The target is a CinA C-terminal domain-containing protein from Sphingobacterium, possibly just one domain of it: MELDKEVIQRIGKLLDRKTVATAESVTAGQLQFMLSQIENAAVNFKGGITAYTLEEKVNLLGIDEDEARASDCVSSQITEDMALQASHLFNADFGIGVTGYATPVEESHFKLYAYFAISYNMQIIVSEKIELNKSFLGAKAQQKYGENILVAFESILAKLFE

The starting design is a 91-residue minibinder: LRAARLEYLERITPLAERLLAEAPPEEVRRFKRLARFARRKLAEFQATRNERREANIYDKMAQFAKNNYGDVPEVRALTERFGRLVAAAEQ

Co-folded model of the target and the binder:
Amino acid sequence: MELDKEVIQRIGKLLDRKTVATAESVTAGQLQFMLSQIENAAVNFKGGITAYTLEEKVNLLGIDEDEARASDCVSSQITEDMALQASHLFNADFGIGVTGYATPVEESHFKLYAYFAISYNMQIIVSEKIELNKSFLGAKAQQKYGENILVAFESILAKLFE
Amino acid sequence: LRAARLEYLERITPLAERLLAEAPPEEVRRFKRLARFARRKLAEFQATRNERREANIYDKMAQFAKNNYGDVPEVRALTERFGRLVAAAEQ
């Protein structure tokens, strides 16, 4: 898997000394890996957590159990809460949350999609849905979600700081 | 400094619960989020004696309240008052 190194390094430059952390589910560490590739990543990347199950989202991220059960953990509201919790847990300026489906399952009506959110100063500044066609299964879907999310992160950073 | 930070969390939590209880249907989810974050931050603060963690918990809760509920007068007033008290105590 190849990262777009120009996008990653521009994220680092736009962040300057501001920090980011992640709370992942479907991407299973793809965002953490990609963000660790920033030059001098310890300046900007505080870390991340993967909470893959409902129980771990509730226990580790404080996600509302009833909302999680109602949405199979896949909604804009859940990812927004994950983004806020990532920022809190790692004491970061930005938080990124993501949950979704990398394989077609009954719960997704056999579709591939994910929600992601980006928080800044504990306020949600991006909350979007990514839809993939089924040619992106498993690891390909996970990578594609991570790439789309970081392109969106670069875009909002440019809007905030340029 | 601990006392001022703790008092903020102890005051904003019941305020958030009351706002949730009084919320019109279209605001319920918004104030549920406030109440849930406040309860969690108060519990986390009470569970630690580490000053760095105490500051982070307070800072993130105050930042959350200011940036998302600044249009709610009681939340704004409480958050601004304790912002000043905490800043003064840091001197």

The site on the target has an acidic stretch (Asp64, Glu67, Glu80 and Asp81) beside exposed loop backbone around Gly62. It continues across the helical residues Leu84, Gln85, Ser87 and His88 to loops carrying Asn91 and Met122. The binder's second helix faces the acidic stretch and reaches His88, while its third runs from His88 to Gln123.

Nothing here is measured in a laboratory: the structures are computed, and every effect is judged by prediction. Each variant is made from, and compared with, the best design so far, called the incumbent.

## Variant 1: R36E/F37Y

Problem: Can you work out how R36E/F37Y affects recognition of the target?

Solution: Predicted recognition suffers badly, and no reliable complex emerges. In the incumbent, binder Arg36 forms a salt bridge with target Asp81 and a hydrogen bond to the backbone of Gly62. Binder Phe37 rests against target Leu84, Gln85 and Met122. Glutamate would bring negative charge to an acidic surface, and tyrosine a hydroxyl to a largely greasy one. Either could be responsible.

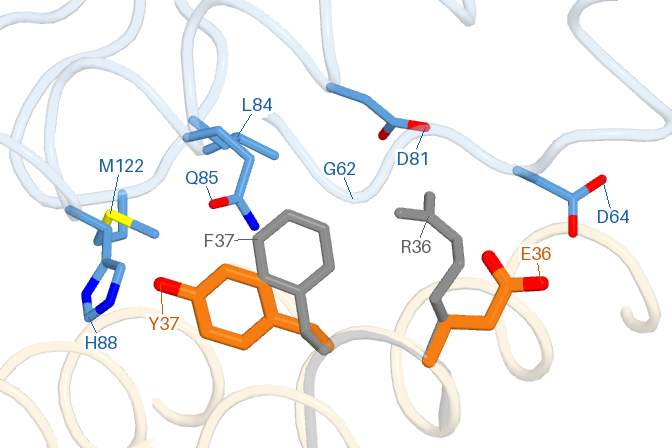
R36E/F37Y laid onto the earlier design's pose near target Asp64, Asp81, Leu84 and Met122, with old side chains gray, new ones orange and target residues blue. These views use one predicted model apiece and draw its polar contacts as dashes; the text counts only contacts that most of the models share.

## Variant 2: K60N/F64M

Problem: Would the K60N/F64M variant outcompete the incumbent for the target?

Solution: No, it is predicted to lose. Binder Lys60 hydrogen-bonds to target Ser87 and the backbone of Ala92, and lies against Asn91 and Met122. The shorter asparagine still touches Met122 but trades both bonds for one to His88. At binder position 64, methionine contacts target Leu84 instead of Met122, while binder Phe37 loses Leu84. Lost reach at 60 is a plausible cause, though the two mutations cannot be separated here.

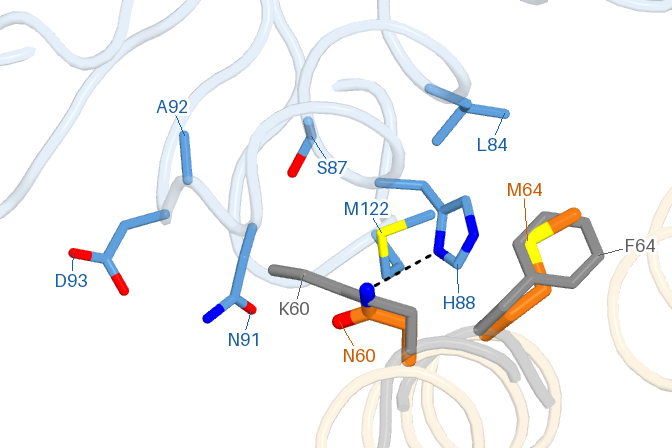
K60N/F64M with target Leu84, Ser87, His88, Asn91, Ala92 and Met122.

## Variant 3: F64L

Problem: Good or bad for binding: F64L?

Solution: Good, according to the prediction. On the binder's third helix, Leu64 sits against target Met122 just as phenylalanine does, so the contacts do not explain the gain. Perhaps the smaller side chain fits more comfortably while keeping the contact hydrophobic. F64L is carried forward in the new incumbent.

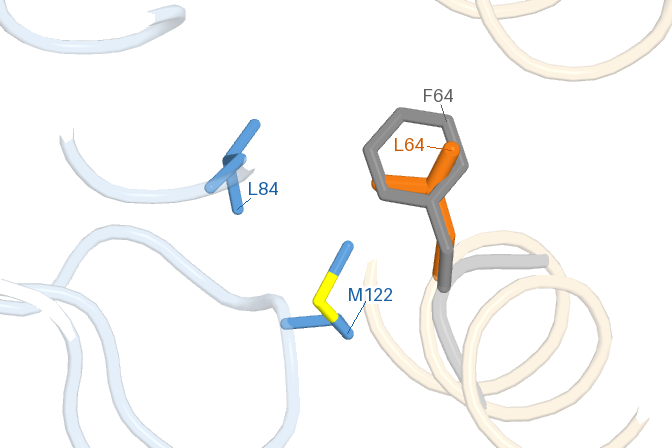
F64L beside target Leu84 and Met122.

## Variant 4: R36L/F37R

Problem: What's the verdict on R36L/F37R?

Solution: Very unfavourable, with much weaker predicted binding and no trustworthy placement of the binder. Leucine at binder position 36 can offer neither a salt bridge to target Asp81 nor a side-chain hydrogen bond to Gly62. Arginine at 37 would push a charge toward target Leu84 and Met122. Both attempts on this pair suggest that the site prefers a cation followed by a hydrophobe, without showing which matters more.

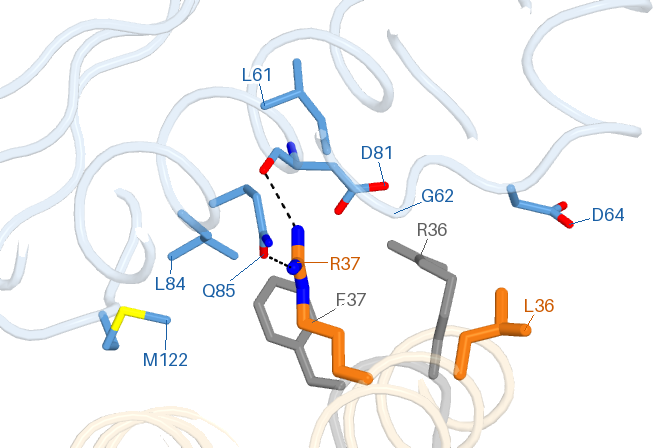
R36L/F37R with target Gly62, Asp64, Asp81, Leu84, Gln85 and Met122.

## Variant 5: I57A/K60R

Problem: Is the I57A/K60R variant worth synthesizing if the goal is tighter binding?

Solution: No, it is expected to bind worse. Binder Ile57 leans on target His88, which alanine only grazes. Binder Arg60 keeps the bond to target Ala92 and adds one to Asn91, but loses Ser87. Elsewhere, binder Lys41 gains a hydrogen bond to target His88, and binder Arg40 loses its bond to the backbone of target Leu60. The cost may lie in thinner packing, in arginine's bulkier tip, or in both.

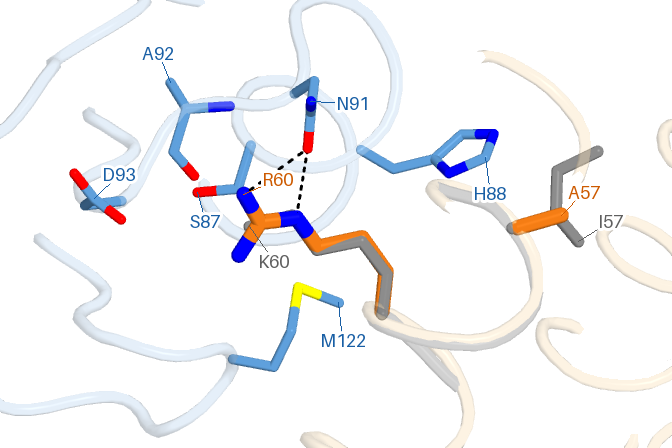
I57A/K60R with target Ser87, His88, Asn91, Ala92 and Met122.

## Variant 6: E44A/L64K

Problem: How might E44A/L64K change the binder's recognition of the target?

Solution: Recognition suffers severely in the prediction, which settles on no dependable arrangement. Alanine cannot make the hydrogen bond from binder Glu44 to target His88. Lysine replaces binder Leu64 with a charged group beside the nonpolar target Met122, where shedding water would probably be costly. The blame cannot be divided between them.

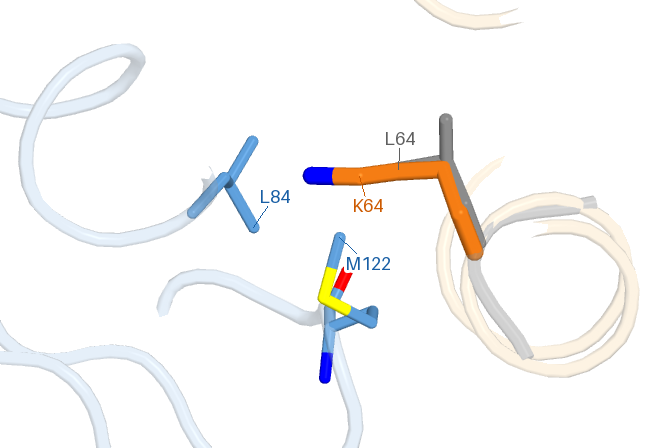
L64K laid onto the earlier design's pose beside target Leu84 and Met122.

## Variant 7: K60S

Problem: In a contest for the target, would K60S beat the incumbent?

Solution: No, the incumbent is predicted to win. Binder Ser60 touches target His88 and Met122 and hydrogen-bonds to His88, but no longer reaches Ser87, Asn91 or Ala92. This single mutation shows that the position matters in its own right. As with asparagine, a nearby bond to His88 seems poor compensation for those that lysine makes at full length.

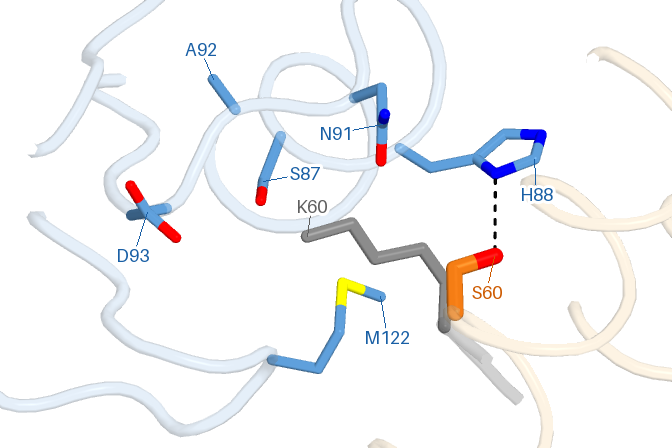
K60S with target Ser87, His88, Asn91, Ala92 and Met122.

## Variant 8: Q63M

Problem: Is Q63M good or bad for binding?

Solution: Neither, as predicted binding hardly moves. In the incumbent, binder Gln63 lies along target Asn121 and Met122 without a steady hydrogen bond, and methionine does the same. Similar length may count for more than polarity here. The incumbent stays.

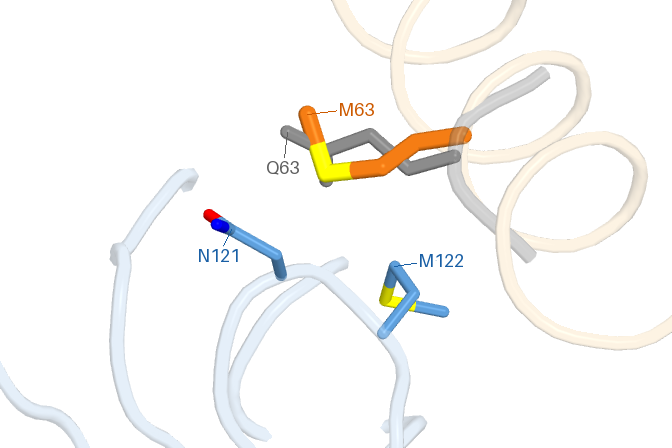
Q63M beside target Asn121 and Met122.

## Variant 9: F37T/K60E

Problem: What verdict does F37T/K60E earn?

Solution: Strongly unfavourable: predicted binding is far weaker, with no credible docked structure. Threonine is probably too small to cover target Leu84, Gln85 and Met122 as binder Phe37 does. Glutamate cannot donate the hydrogen bonds that binder Lys60 gives to target Ser87 and Ala92. Both helices are altered at once, so neither mutation can be singled out.

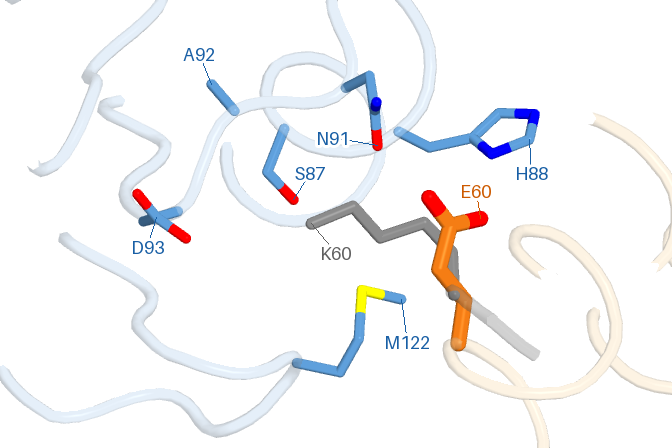
K60E with target Ser87, His88, Asn91, Ala92, Asp93 and Met122.

## Variant 10: K41L/Q63M

Problem: If you want tighter binding, is K41L/Q63M worth making?

Solution: Yes, the predicted gain is large. Binder Leu41 sits against target His88, as lysine does, and binder Met63 stays beside target Asn121 and Met122. Further along, binder Lys32 gains a salt bridge to target Glu67, and binder Arg36 bonds to the backbone of target Ile63 while releasing Asp81. Binder Ile57 loses its contact with target His88.

Since Q63M alone is neutral, K41L is the likelier source, although the two may cooperate. Leucine may give the histidine ring a better nonpolar surface than a flexible, charged lysine. Both mutations join F64L in the new incumbent.

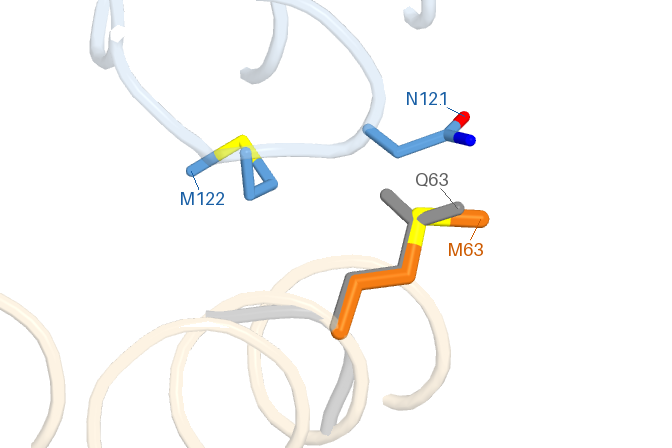
Q63M with target Asn121 and Met122.

## Variant 11: R33Q/N68L

Problem: Can you tell what R33Q/N68L does to recognition?

Solution: Predicted recognition falls sharply. Binder Arg33 forms salt bridges with target Glu80 and Asp81 and touches Leu84, whereas glutamine keeps only a hydrogen bond to Asp81. Binder Asn68 bonds to the backbone of target Met122 and contacts Gln123, but leucine merely brushes that area. The bridge from binder Lys32 to target Glu67 also disappears. Each mutation removes polar interactions, and both may contribute.

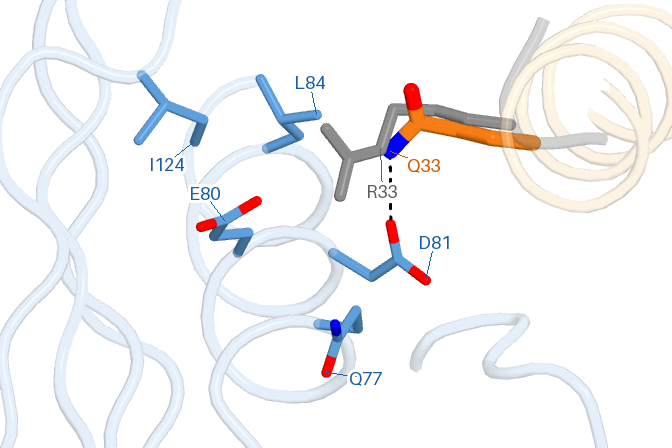
R33Q with target Gln77, Glu80, Asp81 and Leu84.

## Variant 12: K32Y/L41K

Problem: Would K32Y/L41K win the target from the incumbent?

Solution: No, it is predicted to lose heavily, and its position on the target is uncertain. Tyrosine cannot reproduce the salt bridges from binder Lys32 to target Asp64 and Glu67, and L41K undoes the leucine against target His88. Earlier designs dock with Lys41, so the loss of a defined complex suggests that K32Y adds harm of its own.

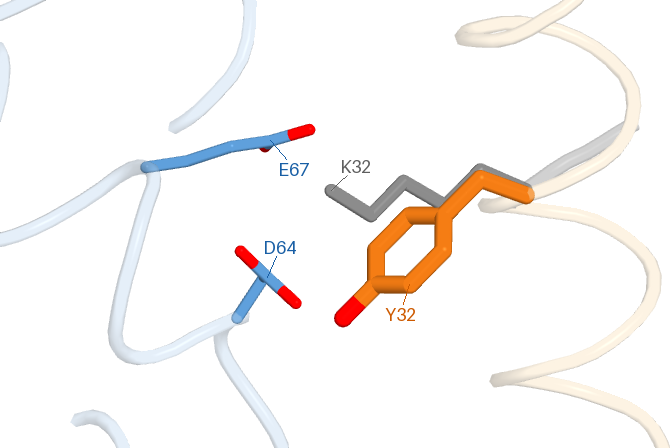
K32Y laid onto the earlier design's pose beside target Asp64 and Glu67.

## Variant 13: L41R/N67Q

Problem: Good or bad for binding: L41R/N67Q?

Solution: Bad, by prediction. Binder Arg41 keeps contact with target His88 and even adds a hydrogen bond. Binder Gln67 loses the bond that asparagine makes to the backbone of target Asn121, and binder Phe37 shifts from target Leu84 toward His88. The result fits a preference for a nonpolar residue at 41, but the lost bond at 67 could also explain it.

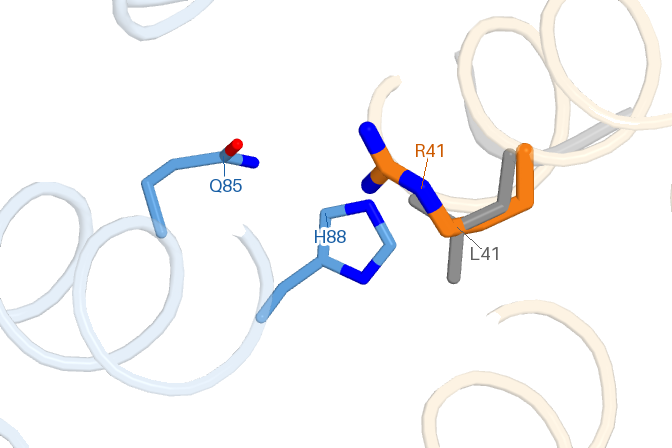
L41R beside target Gln85 and His88.

## Variant 14: E17D

Problem: What's the verdict on E17D?

Solution: Neutral, with predicted binding essentially unchanged. Binder position 17 lies on the first helix, and neither glutamate nor aspartate makes a lasting contact with the target. The swap also preserves charge, so the incumbent remains.

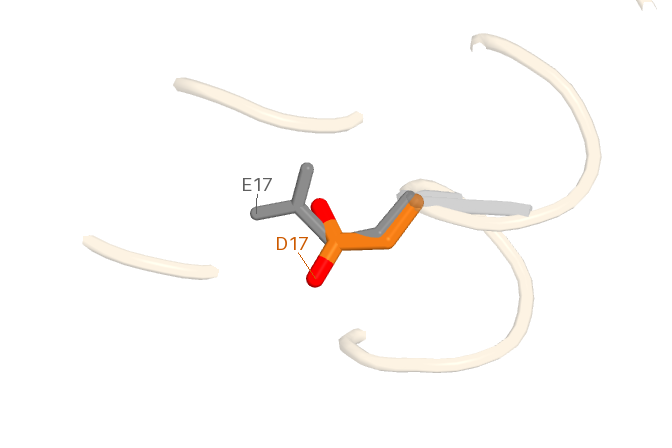
E17D, with no target residue close enough to be drawn.

## Variant 15: R33E

Problem: Is R33E worth synthesizing in pursuit of tighter binding?

Solution: No, it is expected to bind far worse. The salt bridges from binder Arg33 to target Glu80 and Asp81 vanish, and glutamate sits near the like charge of Asp81. Binder Arg36 turns to Asp81 but loses target Ile63, while binder Lys32 loses target Glu67. This lone mutation, in keeping with the Gln33 variant, suggests that the acidic pair needs a positive partner.

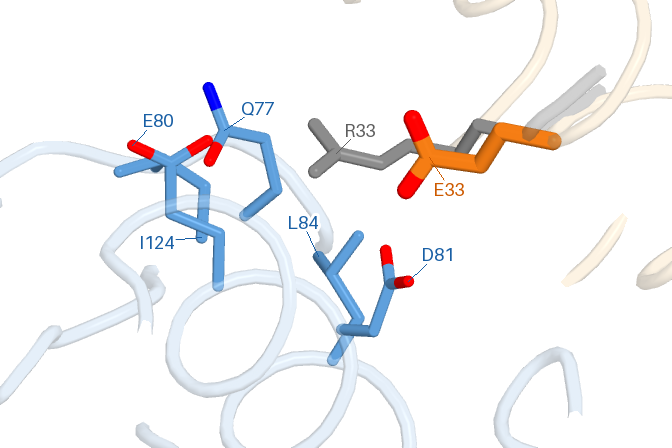
R33E with target Gln77, Glu80, Asp81 and Leu84.

## Variant 16: N56Q

Problem: How would you expect N56Q to affect recognition?

Solution: Predicted recognition looks essentially the same. Binder Gln56 stays against target Asn91 but loses the hydrogen bond that asparagine makes there. Meanwhile, binder Arg53 gains a bond to the backbone of target His88, which may offset the loss. The mutation is not kept.

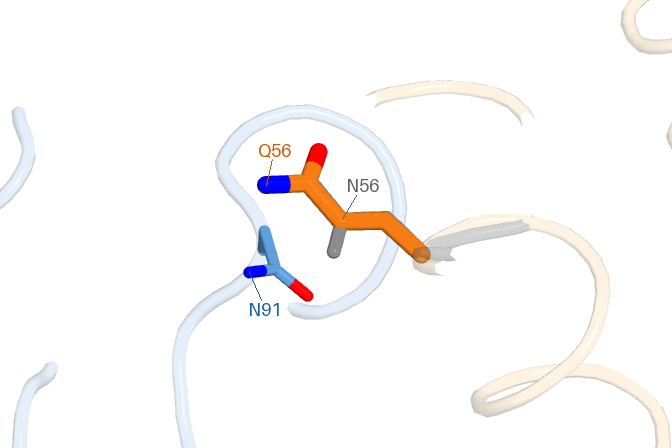
N56Q beside target Asn91.

## What the target wants

The best design is K41L/Q63M/F64L, predicted to bind far better than the start and to form a well-defined interface: LRAARLEYLERITPLAERLLAEAPPEEVRRFKRLARFARRLLAEFQATRNERREANIYDKMAMLAKNNYGDVPEVRALTERFGRLVAAAEQ

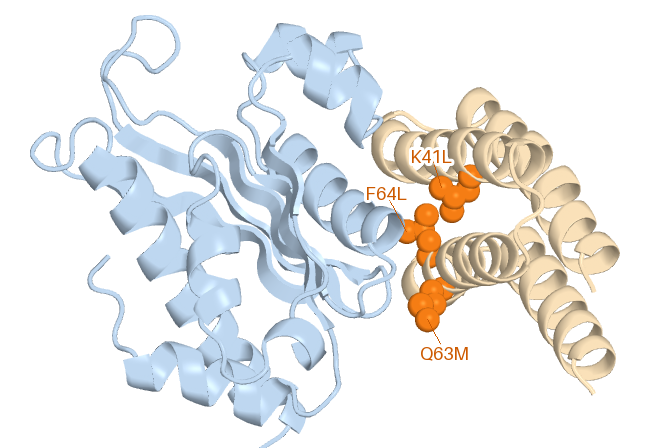
The final complex, with the target pale blue, the binder pale orange and the side chains that differ from the start as orange spheres.

The predictions favor positive charge facing target Asp64, Glu67, Glu80 and Asp81. The evidence is clearest for binder Arg33. Binder Lys32 and Arg36 are supported only by paired mutations, and Arg29 and Arg40 only by their modelled contacts.

In the middle of the site they favor hydrophobic side chains on the binder: Phe37 across target Leu84 and Met122, Leu64 against Met122, and probably Leu41 against His88. Binder Lys60 appears to have the right length and tip to reach both target Ser87 and Ala92. Binder Glu44, Asn67 and Asn68 supply hydrogen bonds that seem worth keeping, though none is tested alone. Binder positions 17, 56 and 63 tolerate the similar-sized replacements tried.

The predictions argue against placing acids opposite the acidic stretch, shortening Lys60, or putting charges at binder positions 37, 41 and 64. They favor keeping the salt bridges and backbone hydrogen bonds while refining the nonpolar fit around target His88 and Met122.